The starting design was a helical minibinder that laid its first two helices against an Hpt domain-containing protein from Treponema sp.

Target sequence: MEEILDIQWGLNLADNDEQLYRTLLEFYLSDNKFDVKELHRLIMISKDEAASYIHRVKGASRQIGAKAASSQGQLIEDILREKATGNLAPLINVFCGIYEKTLKAVNAYLGTEEN

Starting binder: DEQLLRLYNKVADAAEGDVEKLRTVLYRLMRVPVEDPEERRYFAPLIEEIVERAKEEVARRAAAQ

The predicted pose of the binder on its target:
């Protein structure tokens, strides 16, 4: 199982600079909002656009060490791009749960040293 | 694409003139979501432009002191 937020991996990307890592996390919260209604809407219009949407969220998740969200996003993207088969509905539901846990972990980290 | 560039600029601001750290971090960040070699070639000059602006800012601050 992949971690919800692998802080050490994310810190390594930021050259172990905690302030830079906090900048990545803040950007994730502000600029990488996932809306499951938007994903479903895009699926009904164009699987390619839906794949691009989840690809963006997957990439942003990986950049902070949110490995569970990134791995689940990759699975959904592969199905949308017809590189794999599977039932999207339950996989998207699982992604929503993982994403909410990711947001909680990010907010928890950001709250530790600013207080 | 535009989202990544916004992130890179925020990272540049947070690096506070540590140019070599900035370059290292930006390439690490780019390589995580960007796997396609052609797409990486697209971002590389954009990253270098950001790094060059950071170098210029460090030089301007030094001259002003």
């Amino acid at each position: 199982m992949e971690e919800i937020l692998d802080i050490q991996w994310g810190l390594n990307l930021a050259d172990n600079d905690e302030q830079l890592y906090r900048t990545l996390l803040e950007f994730y919260l502000s600029d990488n909002k996932f809306d499951v209604k938007e994903l479903h809407r895009l699926i009904m219009i164009s699987k390619d656009e839906a794949a691009s949407y989840i690809h963006r969220v997957k990439g942003a998740s990986r950049q902070i060490g949110a490995k569970a969200a990134s791995s689940q996003g990759q699975l959904i993207e592969d199905i949308l791009r017809e590189k794999a088969t599977g039932n999207l509905a339950p996989l998207i539901n699982v992604f929503c749960g993982i994403y909410e846990k990711t947001l909680k972990a990010v907010n928890a980290y950001l709250g530790t040293e600013e207080n | 694409d535009e989202q990544l560039l916004r992130l890179y600029n925020k990272v540049a601001d947070a690096a506070e003139g540590d140019v070599e750290k900035l370059r290292t971090v930006l390439y690490r960040l780019m390589r995580v979501p960007v796997e396609d070699p052609e797409e990486r070639r697209y971002f590389a000059p954009l990253i270098e432009e950001i790094v060059e602006r950071a170098k210029e800012e460090v030089a301007r601050r030094a001259a002003a002191q």

The structures and effects described here were all computed by comparing predicted complexes, and none was measured.

On binder helix 1, Gln3, Arg6, Leu7 and Lys10 gathered around the target's Phe27, with Arg6 forming a salt bridge to target Asp31. On helix 2, Lys21 and Arg28 paired with target Asp17 and Asp15, while Leu29, Val32 and Pro33 surrounded target Gln63. Each mutant was built on the best design so far, called the parent. Swaps always refer to the binder.

The first mutant combined Q3E, K21R and V25T. Gln3 had hydrogen-bonded to the backbone of target Asp31, Lys21 had paired with target Asp17, and Val25 had rested on target Ala14. This mutant was predicted to bind much more loosely than the parent. It had no reliable pose, so any explanation is tentative, but a glutamate may have been repelled by Asp31, and threonine made a hydrophobic contact more polar.

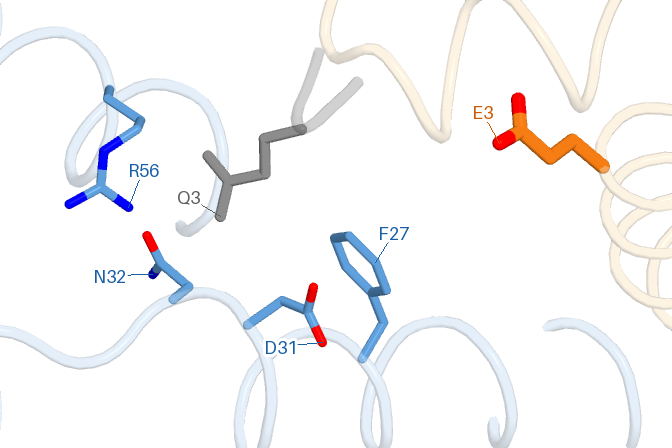
Q3E, overlaid on the parent's pose near target Phe27 and Asp31, with the old side chain gray, the new one orange and target residues blue. Throughout, dashed lines are the polar contacts of just the one model drawn; some don't hold up in repeat predictions, and the text doesn't count them.

Next came R6F, L7I and K21R, replacing the binder's partners for target Asp31, Leu24 and Asp17, respectively. The set appeared strongly unfavorable to predicted binding. No dependable complex emerged. Phenylalanine cannot form Arg6's salt bridge, and isoleucine, which branches close to the backbone, may have fitted the leucine's space poorly.

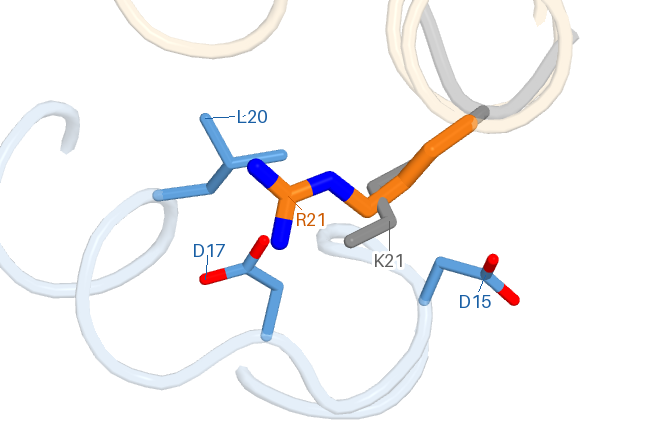
K21R on the parent's pose, beside target Asp15, Asp17 and Leu20.

K10R, A15G and R28M changed a lysine lying on target Phe27, an alanine grazing target Leu20, and an arginine that held both target Asp15 and the backbone of Asn12. With these swaps, the binder was expected to rank far below the parent. Its placement was uncertain. Methionine offers neither of Arg28's polar interactions, and glycine tends to loosen a helix, so either could have contributed.

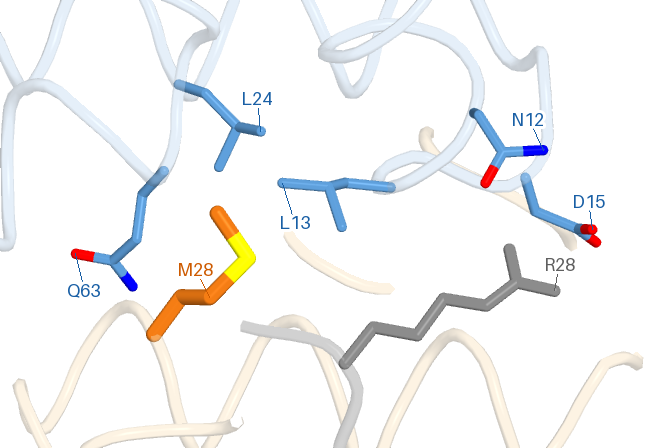
R28M superimposed on the parent's pose, near target Asn12, Leu13 and Asp15.

V25S, L29Y and V32L all fell on helix 2. Val25 had touched target Ala14, Leu29 had met target Leu24 and Gln63, and Val32 had nestled among target Trp9, Leu13, Arg62 and Gln63. Modelled binding dropped sharply, and no convincing pose remained. Two larger side chains may have crowded this face while serine gave up hydrophobic surface.

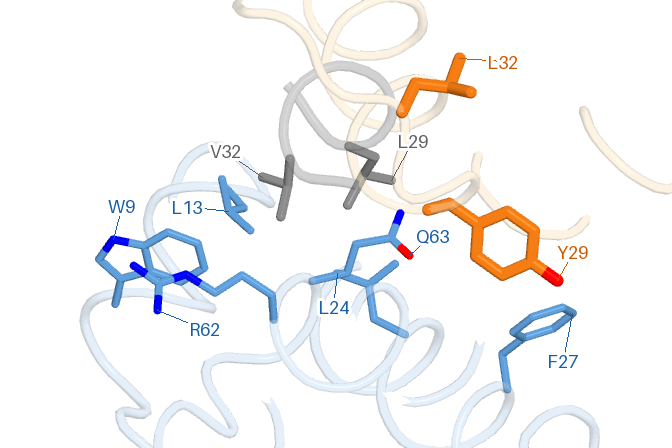
V32L and L29Y on the parent's pose, with target Trp9, Leu13, Leu24 and Gln63.

A14F, K21E and V25I altered the binder's small contacts with target Thr23 and Ala14, along with the lysine beside target Asp15 and Asp17. The mutant fell far short of the parent in predicted binding and could not be placed with confidence. Charge reversal was the natural suspect, since it would set a glutamate against two aspartates, although added bulk could also have mattered.

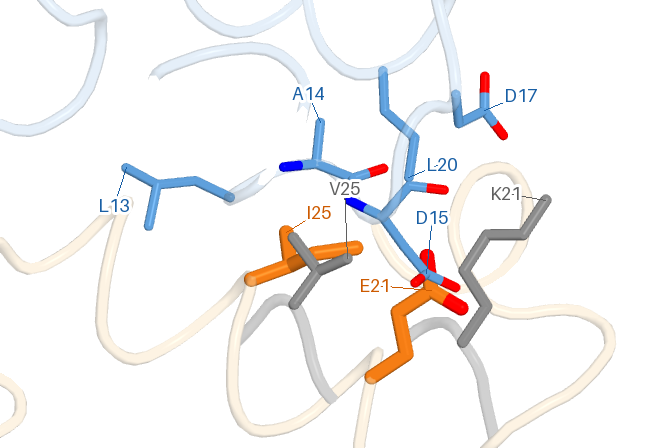
K21E and V25I laid over the parent's pose, near target Ala14, Asp15 and Asp17.

Another mutant carried R6K, L29V and P33I. Arg6 had bridged to target Asp31, Leu29 had made a backbone hydrogen bond to target Gln63, and Pro33 had lain against target Gly59 and Gln63. The computed complex showed severely impaired binding. Lys6 kept the bridge, Ile33 kept the proline's neighbors, and binder Glu35 even found target Lys58. However, Val29 only brushed the target and lost the hydrogen bond, and Gln3 slipped off target Phe27. Valine was probably too short for this site.

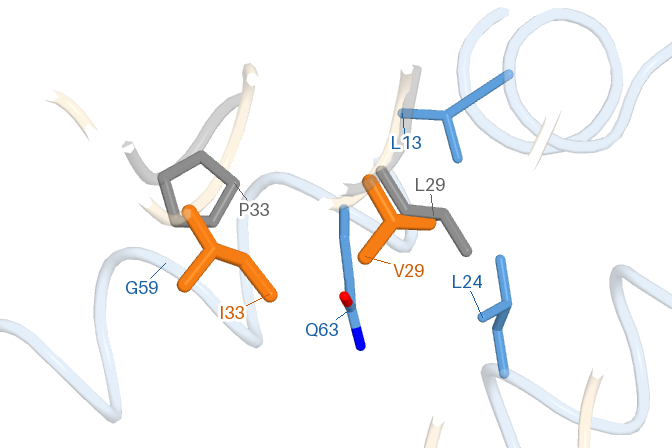
P33I and L29V with target Leu13, Leu24, Gly59 and Gln63.

L7F, A15L and L29F enlarged the two leucines that flanked target Leu24 and the alanine near target Leu20. The model had this mutant binding far more loosely. Both phenylalanines reached additional target residues, while Leu15 stayed marginal. Yet binder Gln3 and Arg6 left target Phe27, and Gln3 lost its hydrogen bond. The extra bulk may have levered the start of helix 1 away, so that new contacts came at the price of old ones.

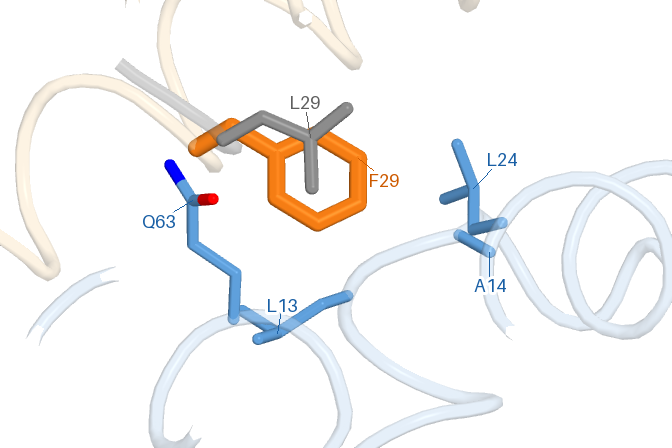
L29F among target Leu13, Ala14, Leu24 and Gln63.

L4M, R6V and K10W replaced a leucine at the fringe of target Gln63 and two basic residues lying on target Phe27. These swaps seemed highly unfavorable in the prediction, which yielded no trustworthy pose. Arginine and lysine can lay their carbon chains on a ring while keeping their charged tips exposed. Valine and tryptophan may have failed to reproduce that arrangement, and valine could not pair with target Asp31.

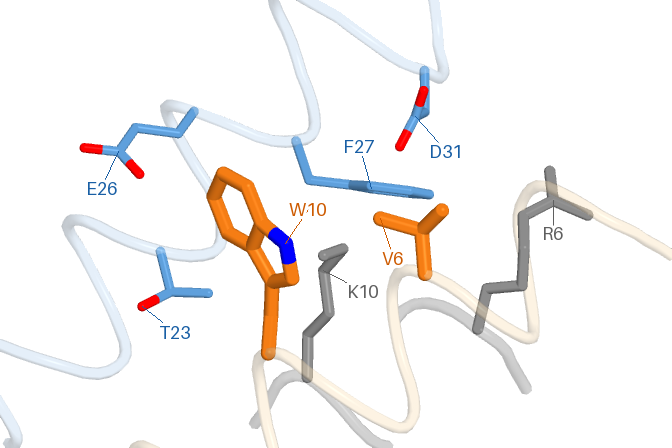
K10W and R6V near target Thr23, Glu26, Phe27 and Asp31.

Q3E, L29I and P33L changed the glutamine at target Phe27 and Asp31, and two of the residues around target Gln63. The binder likely ranked below the parent in modelled binding. Glu3 lost the hydrogen bond, Ile29 made only glancing contact, and Leu33 kept target Gly59 but not Gln63. Binder Ala14 picked up target Leu20, while Arg6 left target Phe27. Glutamate lacks glutamine's side-chain hydrogen-bond donor, and isoleucine, like valine before it, seemed to lack leucine's reach at position 29.

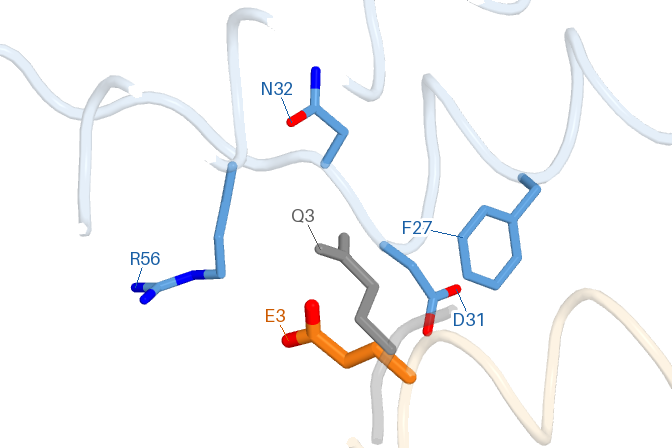
Q3E beside target Phe27, Asp31, Asn32 and Arg56.

V11I, K21H and V32M involved a valine just short of target Leu20, Thr23 and Leu24, the lysine paired with target Asp17, and the valine beside target Trp9. Binding fell steeply, according to the model, and the pose was unresolved. Histidine is shorter than lysine and mostly uncharged, which would weaken the salt bridge, while methionine may have overfilled the space at position 32.

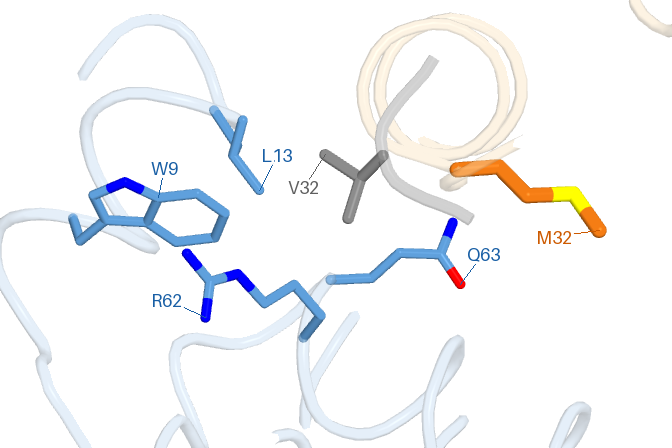
V32M overlaid on the parent's pose, with target Trp9, Leu13, Arg62 and Gln63.

V25K, R28G and P33S replaced helix 2 residues touching target Ala14, Asp15 and Gly59, respectively. This set was predicted to underperform the parent by a wide margin. Without a settled pose the cause was unclear, but glycine removed all of Arg28's side-chain interactions, and lysine put a charge where valine had made a hydrophobic contact.

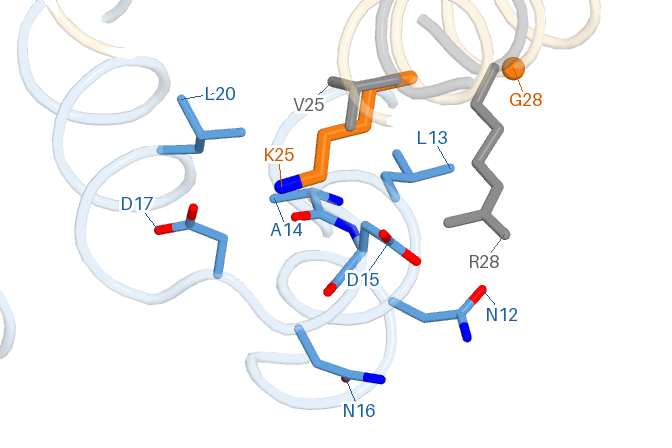
R28G and V25K on the parent's pose, near target Asn12, Leu13, Ala14 and Asp15.

A14S, R28Y and L29K changed the alanine on target Thr23, the arginine paired with target Asp15, and the leucine on target Leu24. Following these swaps, computed binding was greatly impaired, with no credible arrangement of the two chains. The mutant had traded a charged residue for a neutral one beside an aspartate and done the reverse beside a leucine, probably a mismatch at both sites.

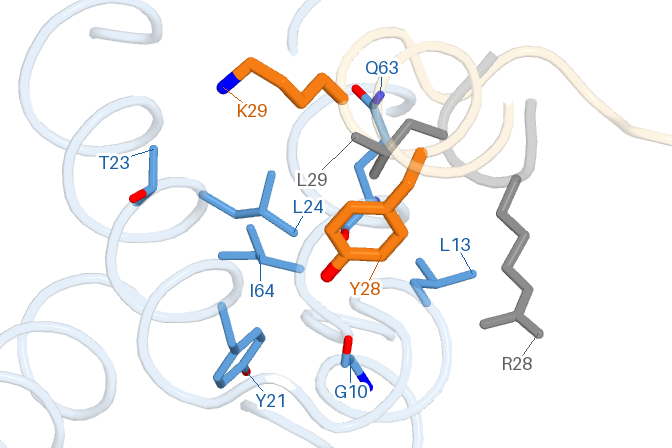
L29K and R28Y superimposed on the parent's pose, near target Leu13, Leu24 and Gln63.

R6M, L7K and V11I ran along helix 1, where Arg6 had held target Asp31, Leu7 had covered target Leu24 and Phe27, and Val11 had skimmed the same Leu24. The mutant was expected to bind much less tightly. Its pose was again unreliable. Burying a lysine against leucine and phenylalanine would plausibly be costly, especially with the neighboring salt bridge gone.

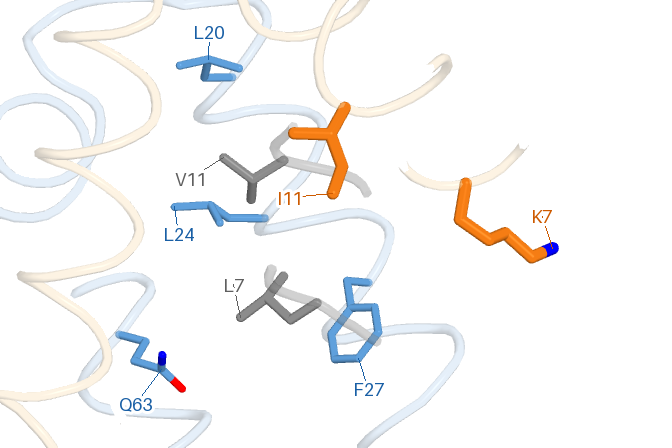
L7K and V11I on the parent's pose, facing target Leu20, Leu24 and Phe27.

L4M, R6Y and V11L combined two lightly engaged positions, near target Gln63 and Leu20, with the arginine that bridged to target Asp31. The combination appeared unfavorable to modelled binding. Leu11 settled onto target Leu20, Thr23 and Leu24, whereas Met4 made no lasting contact. Tyr6 stayed on target Phe27 without the salt bridge, and binder Lys10 left that ring. Losses around Phe27 may have outweighed the fuller packing at position 11.

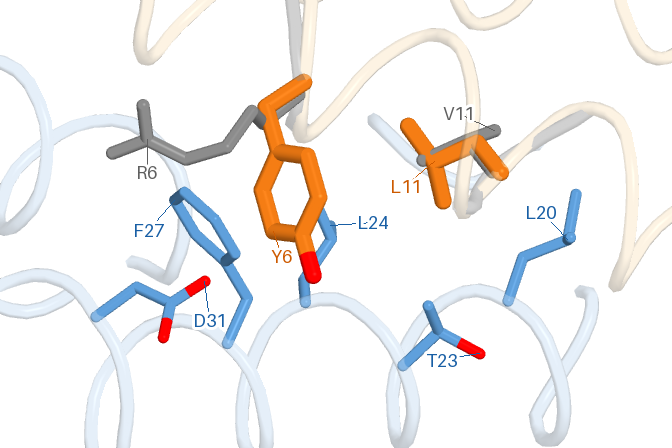
V11L and R6Y with target Leu20, Thr23, Leu24, Phe27 and Asp31.

Q3W, R6V and V32N replaced both binder residues that held target Asp31, plus the valine beside target Trp9 and Leu13. The prediction ranked this binder well below the parent. Trp3 spread over target Phe27, Arg56, Ala60 and Gln63, and Val6 still touched Phe27, but neither bonded to Asp31. Asn32 hydrogen-bonded to target Arg62 while abandoning Trp9, Leu13 and Gln63. The new interactions apparently could not replace the lost polar links and hydrophobic packing.

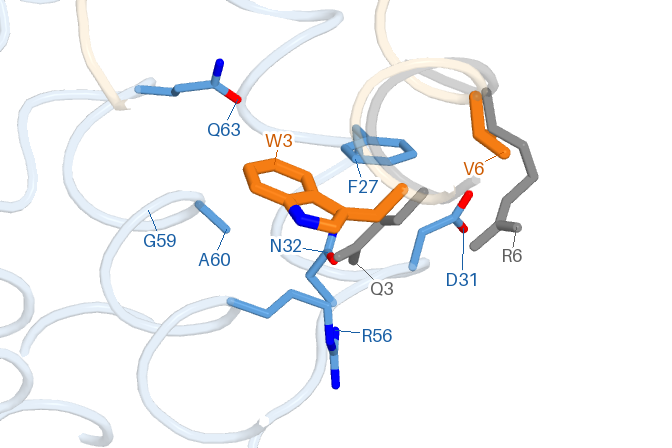
Q3W and R6V near target Phe27, Asp31, Arg56, Ala60 and Gln63.

L7T, A15W and P33F changed the leucine on target Leu24 and Phe27, the alanine near target Leu20, and the proline on target Gly59. Predicted binding dropped heavily, leaving no well-defined complex. Threonine would cover less of the hydrophobic patch, and the two large rings may have lacked room.

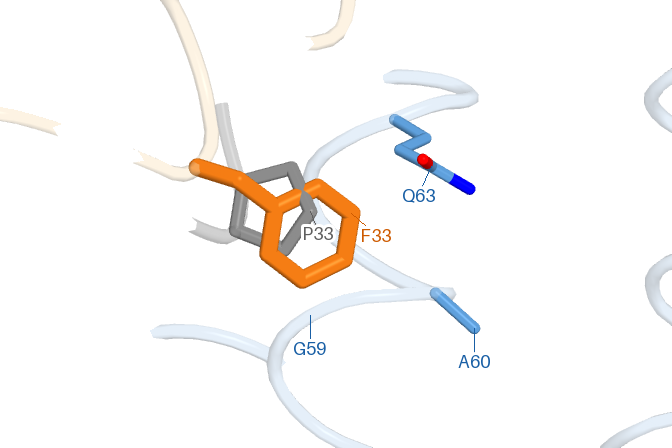
P33F laid over the parent's pose, beside target Gly59, Ala60 and Gln63.

D1S, V11L and P33A altered a terminal residue with no stable target contact, the valine just short of target Leu20, Thr23 and Leu24, and the proline on target Gly59 and Gln63. This mutant outperformed the parent in the model and became the new parent, carrying all three swaps forward.

Ser1 remained free, Leu11 packed against all three of those neighbors, and Ala33 kept only target Gln63. The backbone of binder Val32 gained a hydrogen bond to target Arg62, and Glu35 formed salt bridges with target Lys58 and Arg62, though Leu29 lost its backbone bond to Gln63. Leucine probably filled a gap, this time with Arg6 intact, and alanine may have let the end of helix 2 reseat. Neither swap was tested alone.

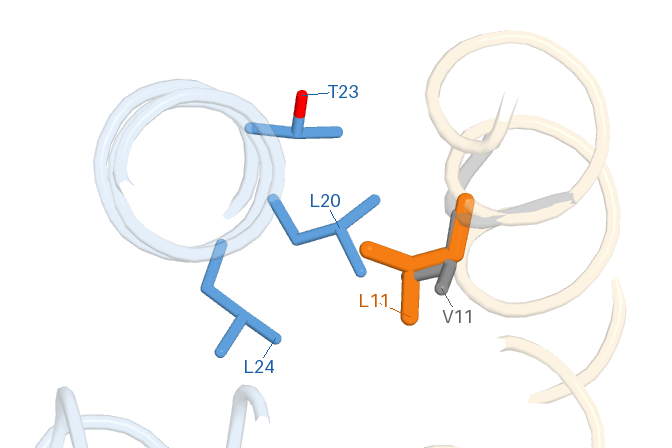
V11L against target Leu20, Thr23 and Leu24.

On this parent, L4M, K21R and P45R changed the leucine grazing target Gln63, the lysine bridged to target Asp17, and a helix 3 proline away from the interface. The computed complex showed improved binding, and the mutant took over as parent with all three swaps. Met4 remained peripheral and Arg45 made no steady contact, but Arg21 now bridged to both target Asp15 and Asp17. Its broad guanidinium group offered the likeliest explanation, although the others could have acted indirectly. K21R had also been in two much weaker mutants, where the accompanying swaps may have masked any benefit.

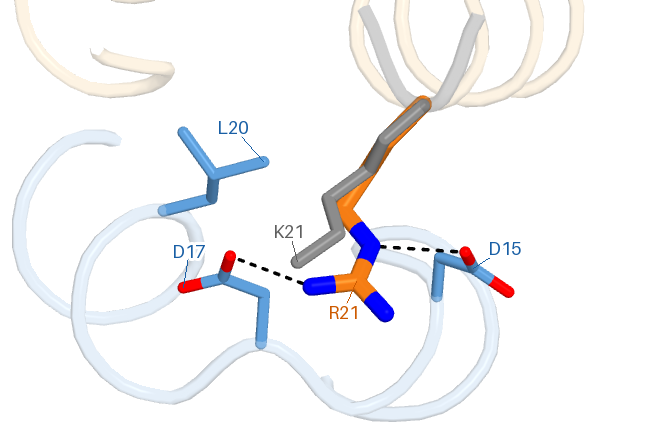
K21R with target Asp15, Asp17 and Leu20.

Q3F, E16T and E35T replaced the glutamine bonded to the backbone of target Asp31, a loop glutamate brushing target Gln19, and the glutamate paired with target Arg62. The mutant was predicted to bind more loosely, so the parent was kept. Phe3 lay against target Phe27, Asp31, Asn32 and Ala60 without the hydrogen bond, and neither threonine held the target. Wider packing seemingly did not repay the loss of a hydrogen bond and a salt bridge.

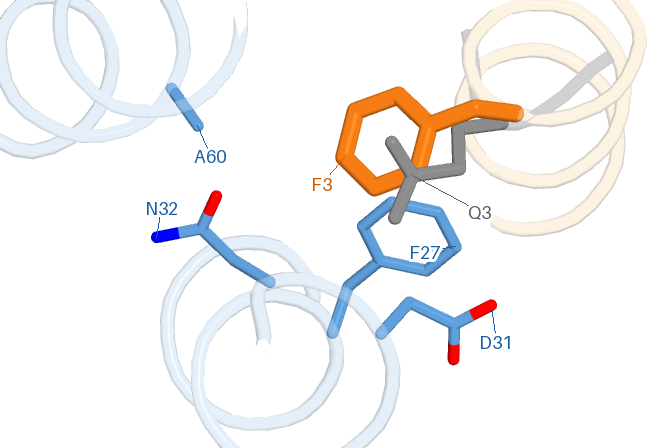
Q3F among target Phe27, Asp31, Asn32 and Ala60.

The best design overall therefore carried D1S, L4M, V11L, K21R, P33A and P45R. It had a confidently modelled interface and far better predicted binding than the start.

Final binder: SEQMLRLYNKLADAAEGDVERLRTVLYRLMRVAVEDPEERRYFARLIEEIVERAKEEVARRAAAQ

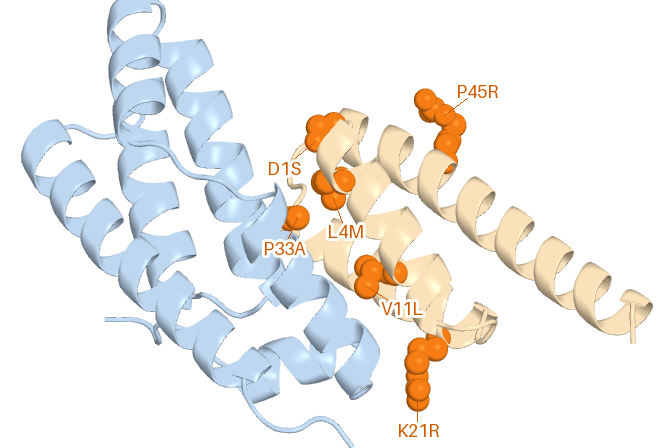
The whole final complex, with the target pale blue, the binder pale orange and side chains that differ from the start as orange spheres.

Because the swaps came in groups, the preferences at individual positions were inferences. The predictions favored leucines at binder positions 7, 11 and 29 to cover the target's Leu13, Leu20, Leu24 and Phe27. They favored compact nonpolar residues at 14, 25, 32 and 33, notably Val32 beside target Trp9. Around this core, they favored Arg21 and Arg28 facing target Asp15 and Asp17, Glu35 facing target Arg62, Gln3 and Arg6 holding target Asp31, and Lys10 lying on Phe27.

The changes to avoid, by the same predictions, were removing or reversing those charges, putting polar residues into the hydrophobic core, replacing Leu29 with valine or isoleucine, and adding bulky rings at the expense of existing hydrogen bonds and salt bridges.